# Side-chain swaps in a nanobody against a bacterial cytochrome c domain protein

The target, a bacterial cytochrome c domain-containing protein: MYLFYESEEIFMKKLTMYALLATSSLLASHSALAAGDKDKGKQLFQICANCHGEKARGNSDTKAPQLAGQYDWYLITQLKNFKAGIRGSDPKDINGATMRPMAMTLADDQAIEDVVAYITSMKPVKH

The starting nanobody: QVQLVESGGGSAQPGGSLRLSCAVSGSKDNIQALGWFRQAPGKQRELVARIITANEYINYADSVKGRFTISRDNGWNTVYLQSNSLKPEDSAVYYCNVLRWDLRRLAYSDYWGQGTQVTVSS

Predicted structure:
């Protein structure tokens, strides 16, 4: 009778310990992904500046919009959409078709995070 | 005009190495980036590695980090891709690419080589 109860208690304590370890691993894996590196982003931005301006304030001559002051989640989404062909694939989208090859020069999601962190560190101007 | 000629492709076993070369000739003014793309059958062409000339910043695809190394000679006449620890997933046509800024058009021009096949046995 007693060994019976102790076995169940020990089993439940082991399950609780395993659950805590599993949740700790999941939390640790989520904590590392979000930060863009502004210094790497600045380096990547070198080729963007010819169209968007060195301060990301846009240029009507290139039809490149201002990016400084824009939400980081919007910039990330647009760069991913260009890479995937959701934007810039329709022949009627002339300016998007110009932008898509540039977005494809960002090799991975970390490069997108890095360049966006740099862009959002710059101040917009009123056009 | 920029001309690009790739070499060094071929067959490898898994875990093997290949060194790709790209000879760059013609007008090199306003070259902003040089790099390597690849295209496997049925897939979009994807960036493998790129050097930005102004700051020599290198951007690698996550799938090749730690295995592939892009480099160049002193005069930017040759760009290399040292491809180590090759996997069957690396099998593709590899293209050299140059991105050149055209001041009159206010736009980039892409220049491409003909490509070199890399085949890693499964």

The site is mostly helical. One stretch of the target, from K40 to C51, presents L44 and I47 among the polar Q43, Q46 and N50. Another runs from R100 through P101, M102 and T105 into a loop carrying A107 and D108. The nanobody meets them with CDR2, CDR3 and several framework residues. Numbering is sequential along each chain and follows no antibody scheme.

Every structure and every verdict on binding here comes from calculation, not from experiment.

## A54I

With A54I, computed binding goes down sharply. The CDR2 alanine rests against target Q46, and isoleucine does the same, so the contacts do not explain the drop. A branched hydrocarbon may sit poorly beside that polar amide. The starting sequence remains the working design.

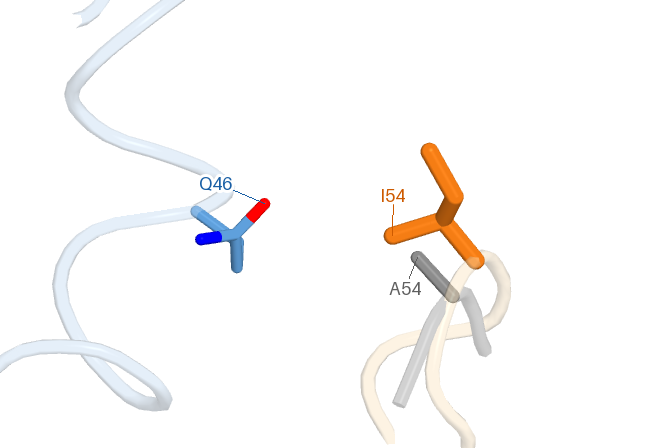
A54I beside target Q46, with the old side chain gray, the new one orange and the target's residues blue. Each close-up shows one of several predicted models, with close polar atoms joined by dashes; the text counts only contacts that most of the models share.

## Y108R

Y108R sends computed binding far down. In CDR3, the tyrosine lies against target I47, N50 and M102, and hydrogen-bonds to N50 and the I47 backbone. The arginine mutant cannot be placed reliably on the target. Arginine can donate hydrogen bonds, but a flexible, charged chain is probably a poor substitute for a ring on this partly hydrophobic patch. Tyrosine stays.

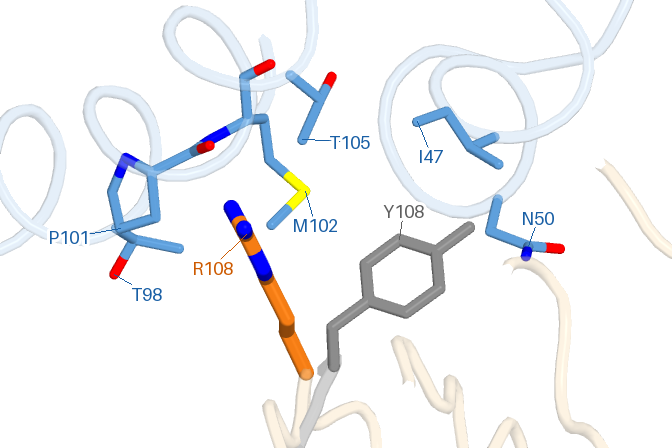
Y108R laid onto the earlier design's pose, with target I47, N50, T98, P101, M102 and T105.

## A54Q

Computed binding goes up with A54Q. Where alanine only leaned on target Q46, glutamine forms a hydrogen bond to it. Isoleucine also added bulk here, so the gain likely comes from giving the target's amide a polar partner. This mutant becomes the working design.

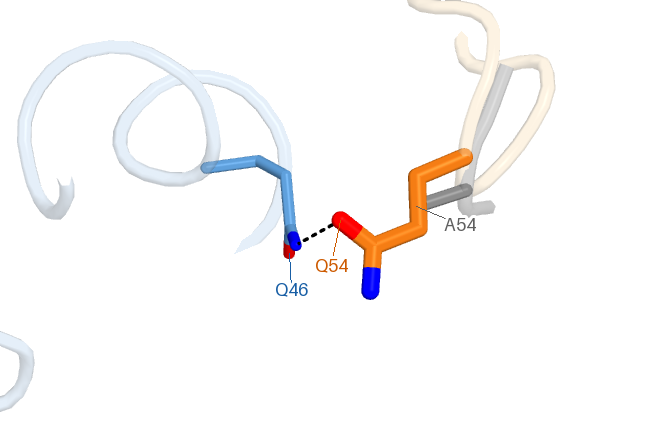
A54Q next to target Q46.

## Y57E

For Y57E, computed binding goes down steeply. This CDR2 tyrosine spreads across target K40, Q43 and L44; with glutamate, the model finds no convincing arrangement of the complex. Pairing an acid with K40 looks reasonable on paper, but it apparently cannot replace a broad ring covering leucine and the aliphatic stems of its neighbors. The swap is dropped.

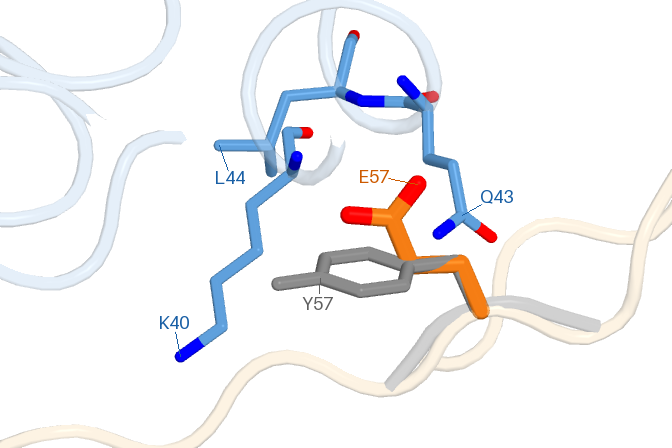
Y57E superposed on the earlier design's pose, with target K40, Q43 and L44.

## N59V

N59V takes computed binding down by a large margin. The CDR2 asparagine touches target L44 and A107 and hydrogen-bonds to the A107 backbone, bridging the two stretches of the site. The valine mutant's placement is uncertain. Its side chain cannot make that bond, which plausibly helps hold the nanobody in register. The working design keeps N59.

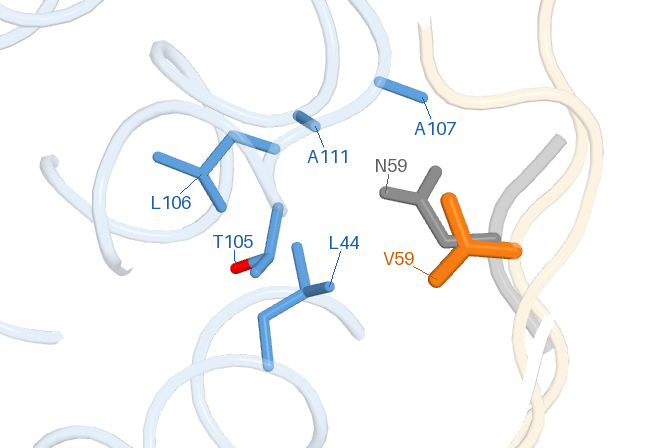
N59V among target L44, T105, L106, A107 and A111.

## Y108N

After Y108N, computed binding goes down heavily, and again no dependable binding geometry emerges. Asparagine is polar, but probably too short to cover target I47 and M102 while reaching N50 as tyrosine does. Together with arginine, it suggests that hydrogen-bonding ability alone is not enough at this CDR3 position. It is not retained.

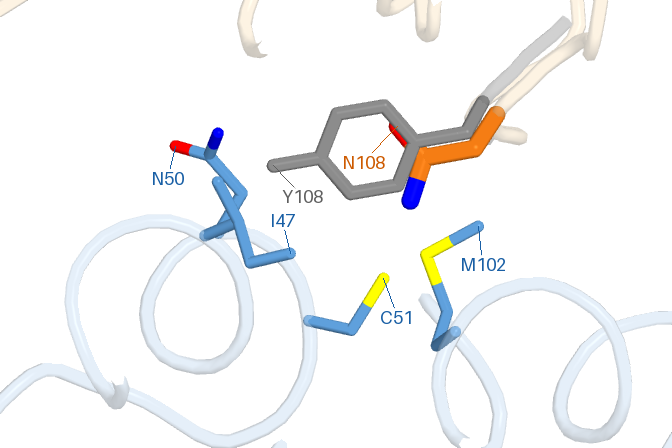
Y108N overlaid on the earlier design's pose, with target I47, N50, C51 and M102.

## N55S

Computed binding goes down with N55S. The CDR2 asparagine hydrogen-bonds to the backbone of target Q43, whereas serine bonds to the Q43 and Q46 side chains. The new bonds look attractive, but a backbone group fixed in a helix may be a better anchor than mobile glutamines. N55 remains.

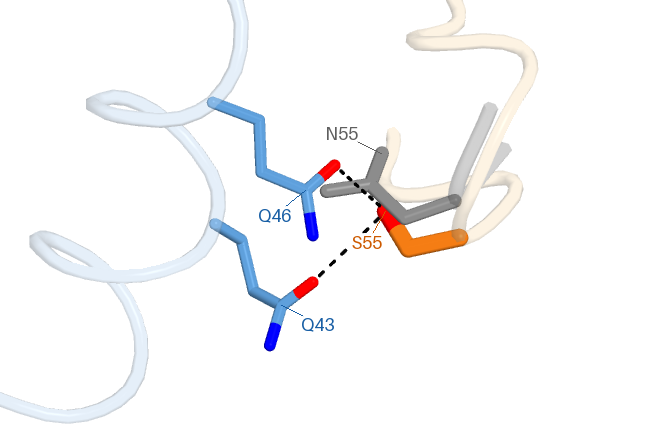
N55S with target Q43 and Q46.

## Y108R with Q54 present

Y108R, now made in the working design that carries Q54, again drives computed binding far down. The tyrosine's grip on target I47, N50 and M102 gives way to a complex that cannot be modelled with confidence. The added bond in CDR2 evidently does not compensate, and the swap is discarded.

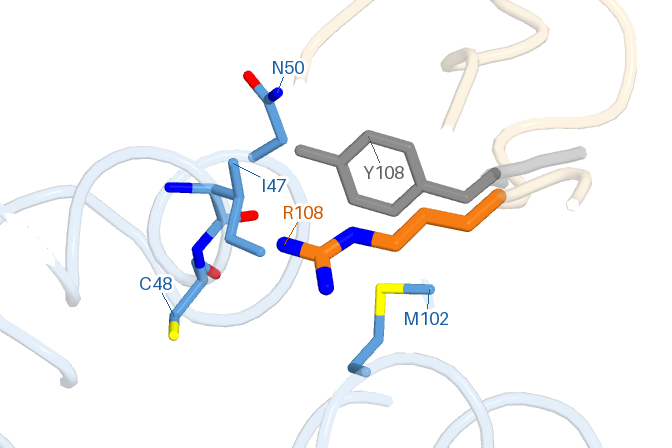
Y108R placed on the earlier design's pose, with target I47, C48, N50 and M102.

## D110E

With D110E, computed binding goes up. This CDR3 residue only grazes target P101, before and after, so the contacts offer no clear explanation. Glutamate keeps the charge and adds a methylene, which might let it settle more comfortably near the proline. The working design is now A54Q/D110E.

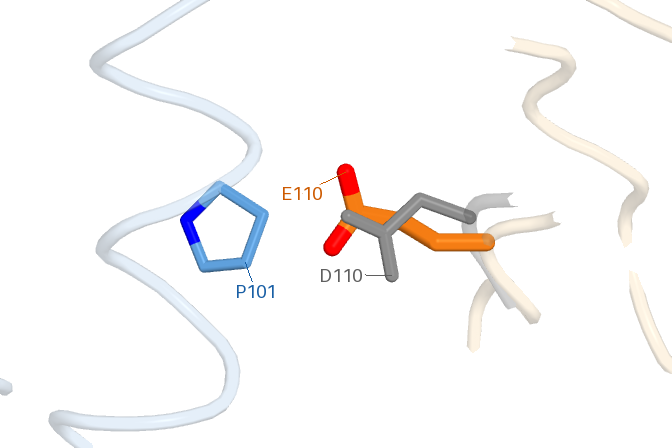
D110E near target P101.

## L99P

L99P brings computed binding down drastically. The leucine, near the start of CDR3, makes a hydrophobic contact with target M102, and the proline mutant has no well-defined position on the target. Proline shortens the side chain, removes a backbone NH and restricts the chain, so lost packing, a distorted loop or both could be responsible. Leucine is kept.

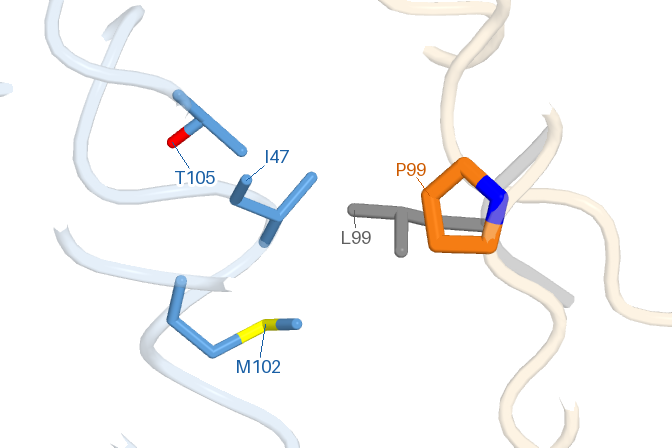
L99P mapped onto the earlier design's pose, with target I47, M102 and T105.

## R50D

R50D leaves computed binding essentially unchanged. The CDR2 arginine sits against target T105, which aspartate hardly reaches. Meanwhile, the nanobody's N59 shifts its hydrogen bond from the backbone of target A107 to that of T105. Reversing the charge at so little cost suggests that the positive charge is not needed. The working design holds on to R50.

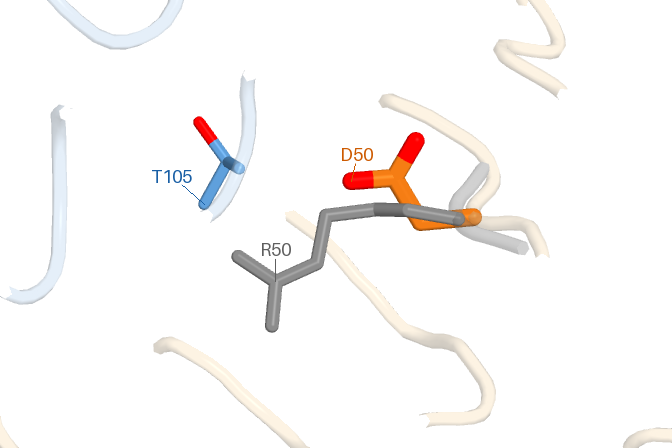
R50D beside target T105.

## R50Y

Computed binding goes up for R50Y. Tyrosine, like arginine, lies against target T105, and a new hydrogen bond appears elsewhere, between Q32 in CDR1 and target N50. A neutral, rigid ring may fit the threonine better than either charged residue, or it may help by subtly reseating the nanobody. The working design becomes R50Y/A54Q/D110E.

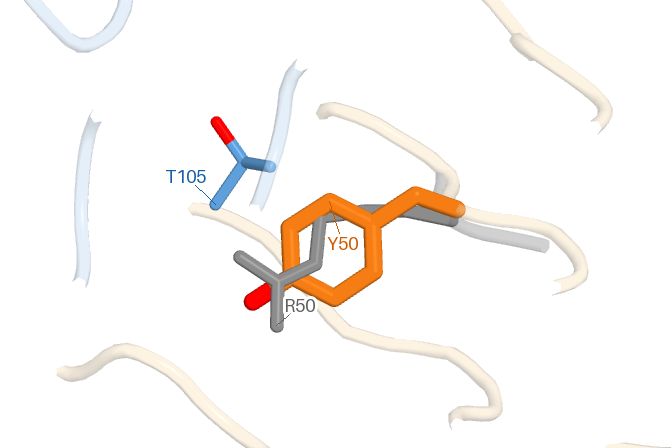
R50Y against target T105.

## I52K

With I52K, computed binding goes down. The CDR2 isoleucine nestles against target L44, Q46 and I47, while lysine retains only I47. The losses spread across the nanobody: Q32 loses its bond to target N50, Q54 its packing against Q46, and N55 its bond to the Q43 backbone. A compact hydrophobic side chain here seems to seat the surrounding polar contacts, so I52 stays.

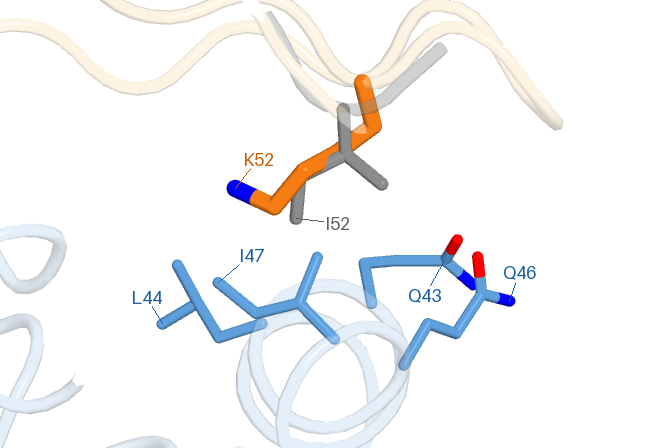
I52K with target Q43, L44, Q46 and I47.

## Q54D

Computed binding holds about level with Q54D. The shorter aspartate gives up glutamine's packing against target Q46 but still hydrogen-bonds to it. That fits the alanine and isoleucine results: the polar bond appears to matter more than contact area. With no gain, the working design retains Q54.

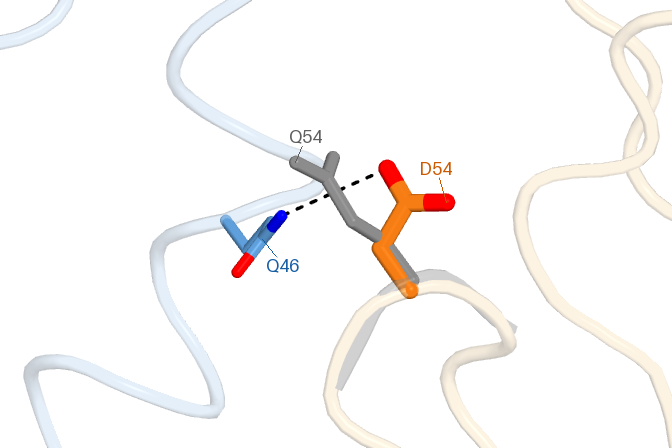
Q54D next to target Q46.

## Y57F

Y57F makes little difference to computed binding. Phenylalanine covers target K40, Q43 and L44 just as tyrosine does. Set beside the glutamate mutant, this suggests that the ring does the work and the hydroxyl is dispensable. Y57 is left in place.

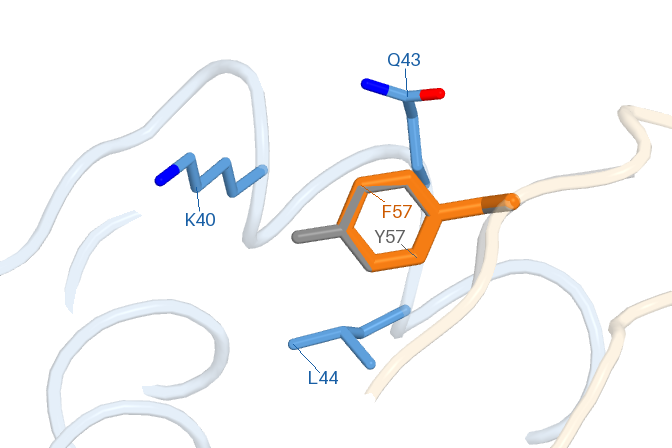
Y57F across target K40, Q43 and L44.

## The resulting design

The best design is R50Y/A54Q/D110E, with computed binding far above that of the starting nanobody and a confidently predicted interface.

Its sequence: QVQLVESGGGSAQPGGSLRLSCAVSGSKDNIQALGWFRQAPGKQRELVAYIITQNEYINYADSVKGRFTISRDNGWNTVYLQSNSLKPEDSAVYYCNVLRWDLRRLAYSEYWGQGTQVTVSS

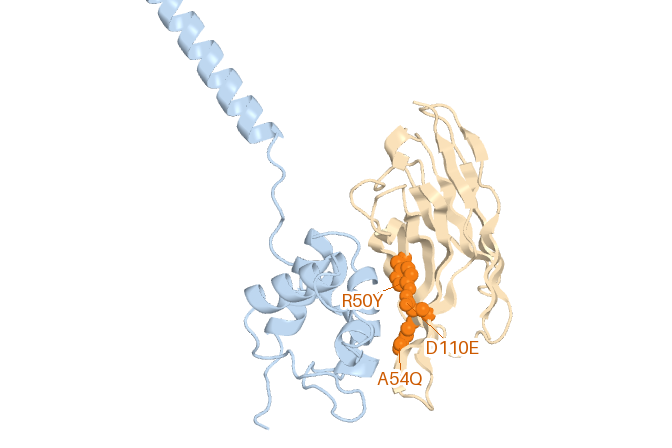
The whole final complex, with the target pale blue, the nanobody pale orange and the side chains that differ from the start as orange spheres.

## What this target wants from a binder

The predictions favor hydrophobic cover over target L44, I47 and M102. On the nanobody, that means an aromatic ring at 57, a compact aliphatic residue at 52, leucine at 99, and tyrosine at 108, where packing and hydrogen bonding come together.

Around this core they favor well-placed polar groups: asparagines at nanobody positions 55 and 59 to reach the target's backbone, and glutamine or aspartate at 54 to pair with target Q46. Tyrosine is preferred at 50, against target T105, and glutamate at 110, although the reason for the latter is unclear.

Other modelled contacts were never probed by a swap. They include nanobody W101 on target N50 and C51, framework L47 on target T105 and A107, framework Q44 bonding to target R100, and the salt bridge from framework K65 to target D108.

The predictions argue against charged or small polar replacements for the nanobody's hydrophobic and aromatic anchors, proline at 99, branched hydrocarbons at 54 or 59, and trading the backbone bond at 55 for bonds to flexible side chains.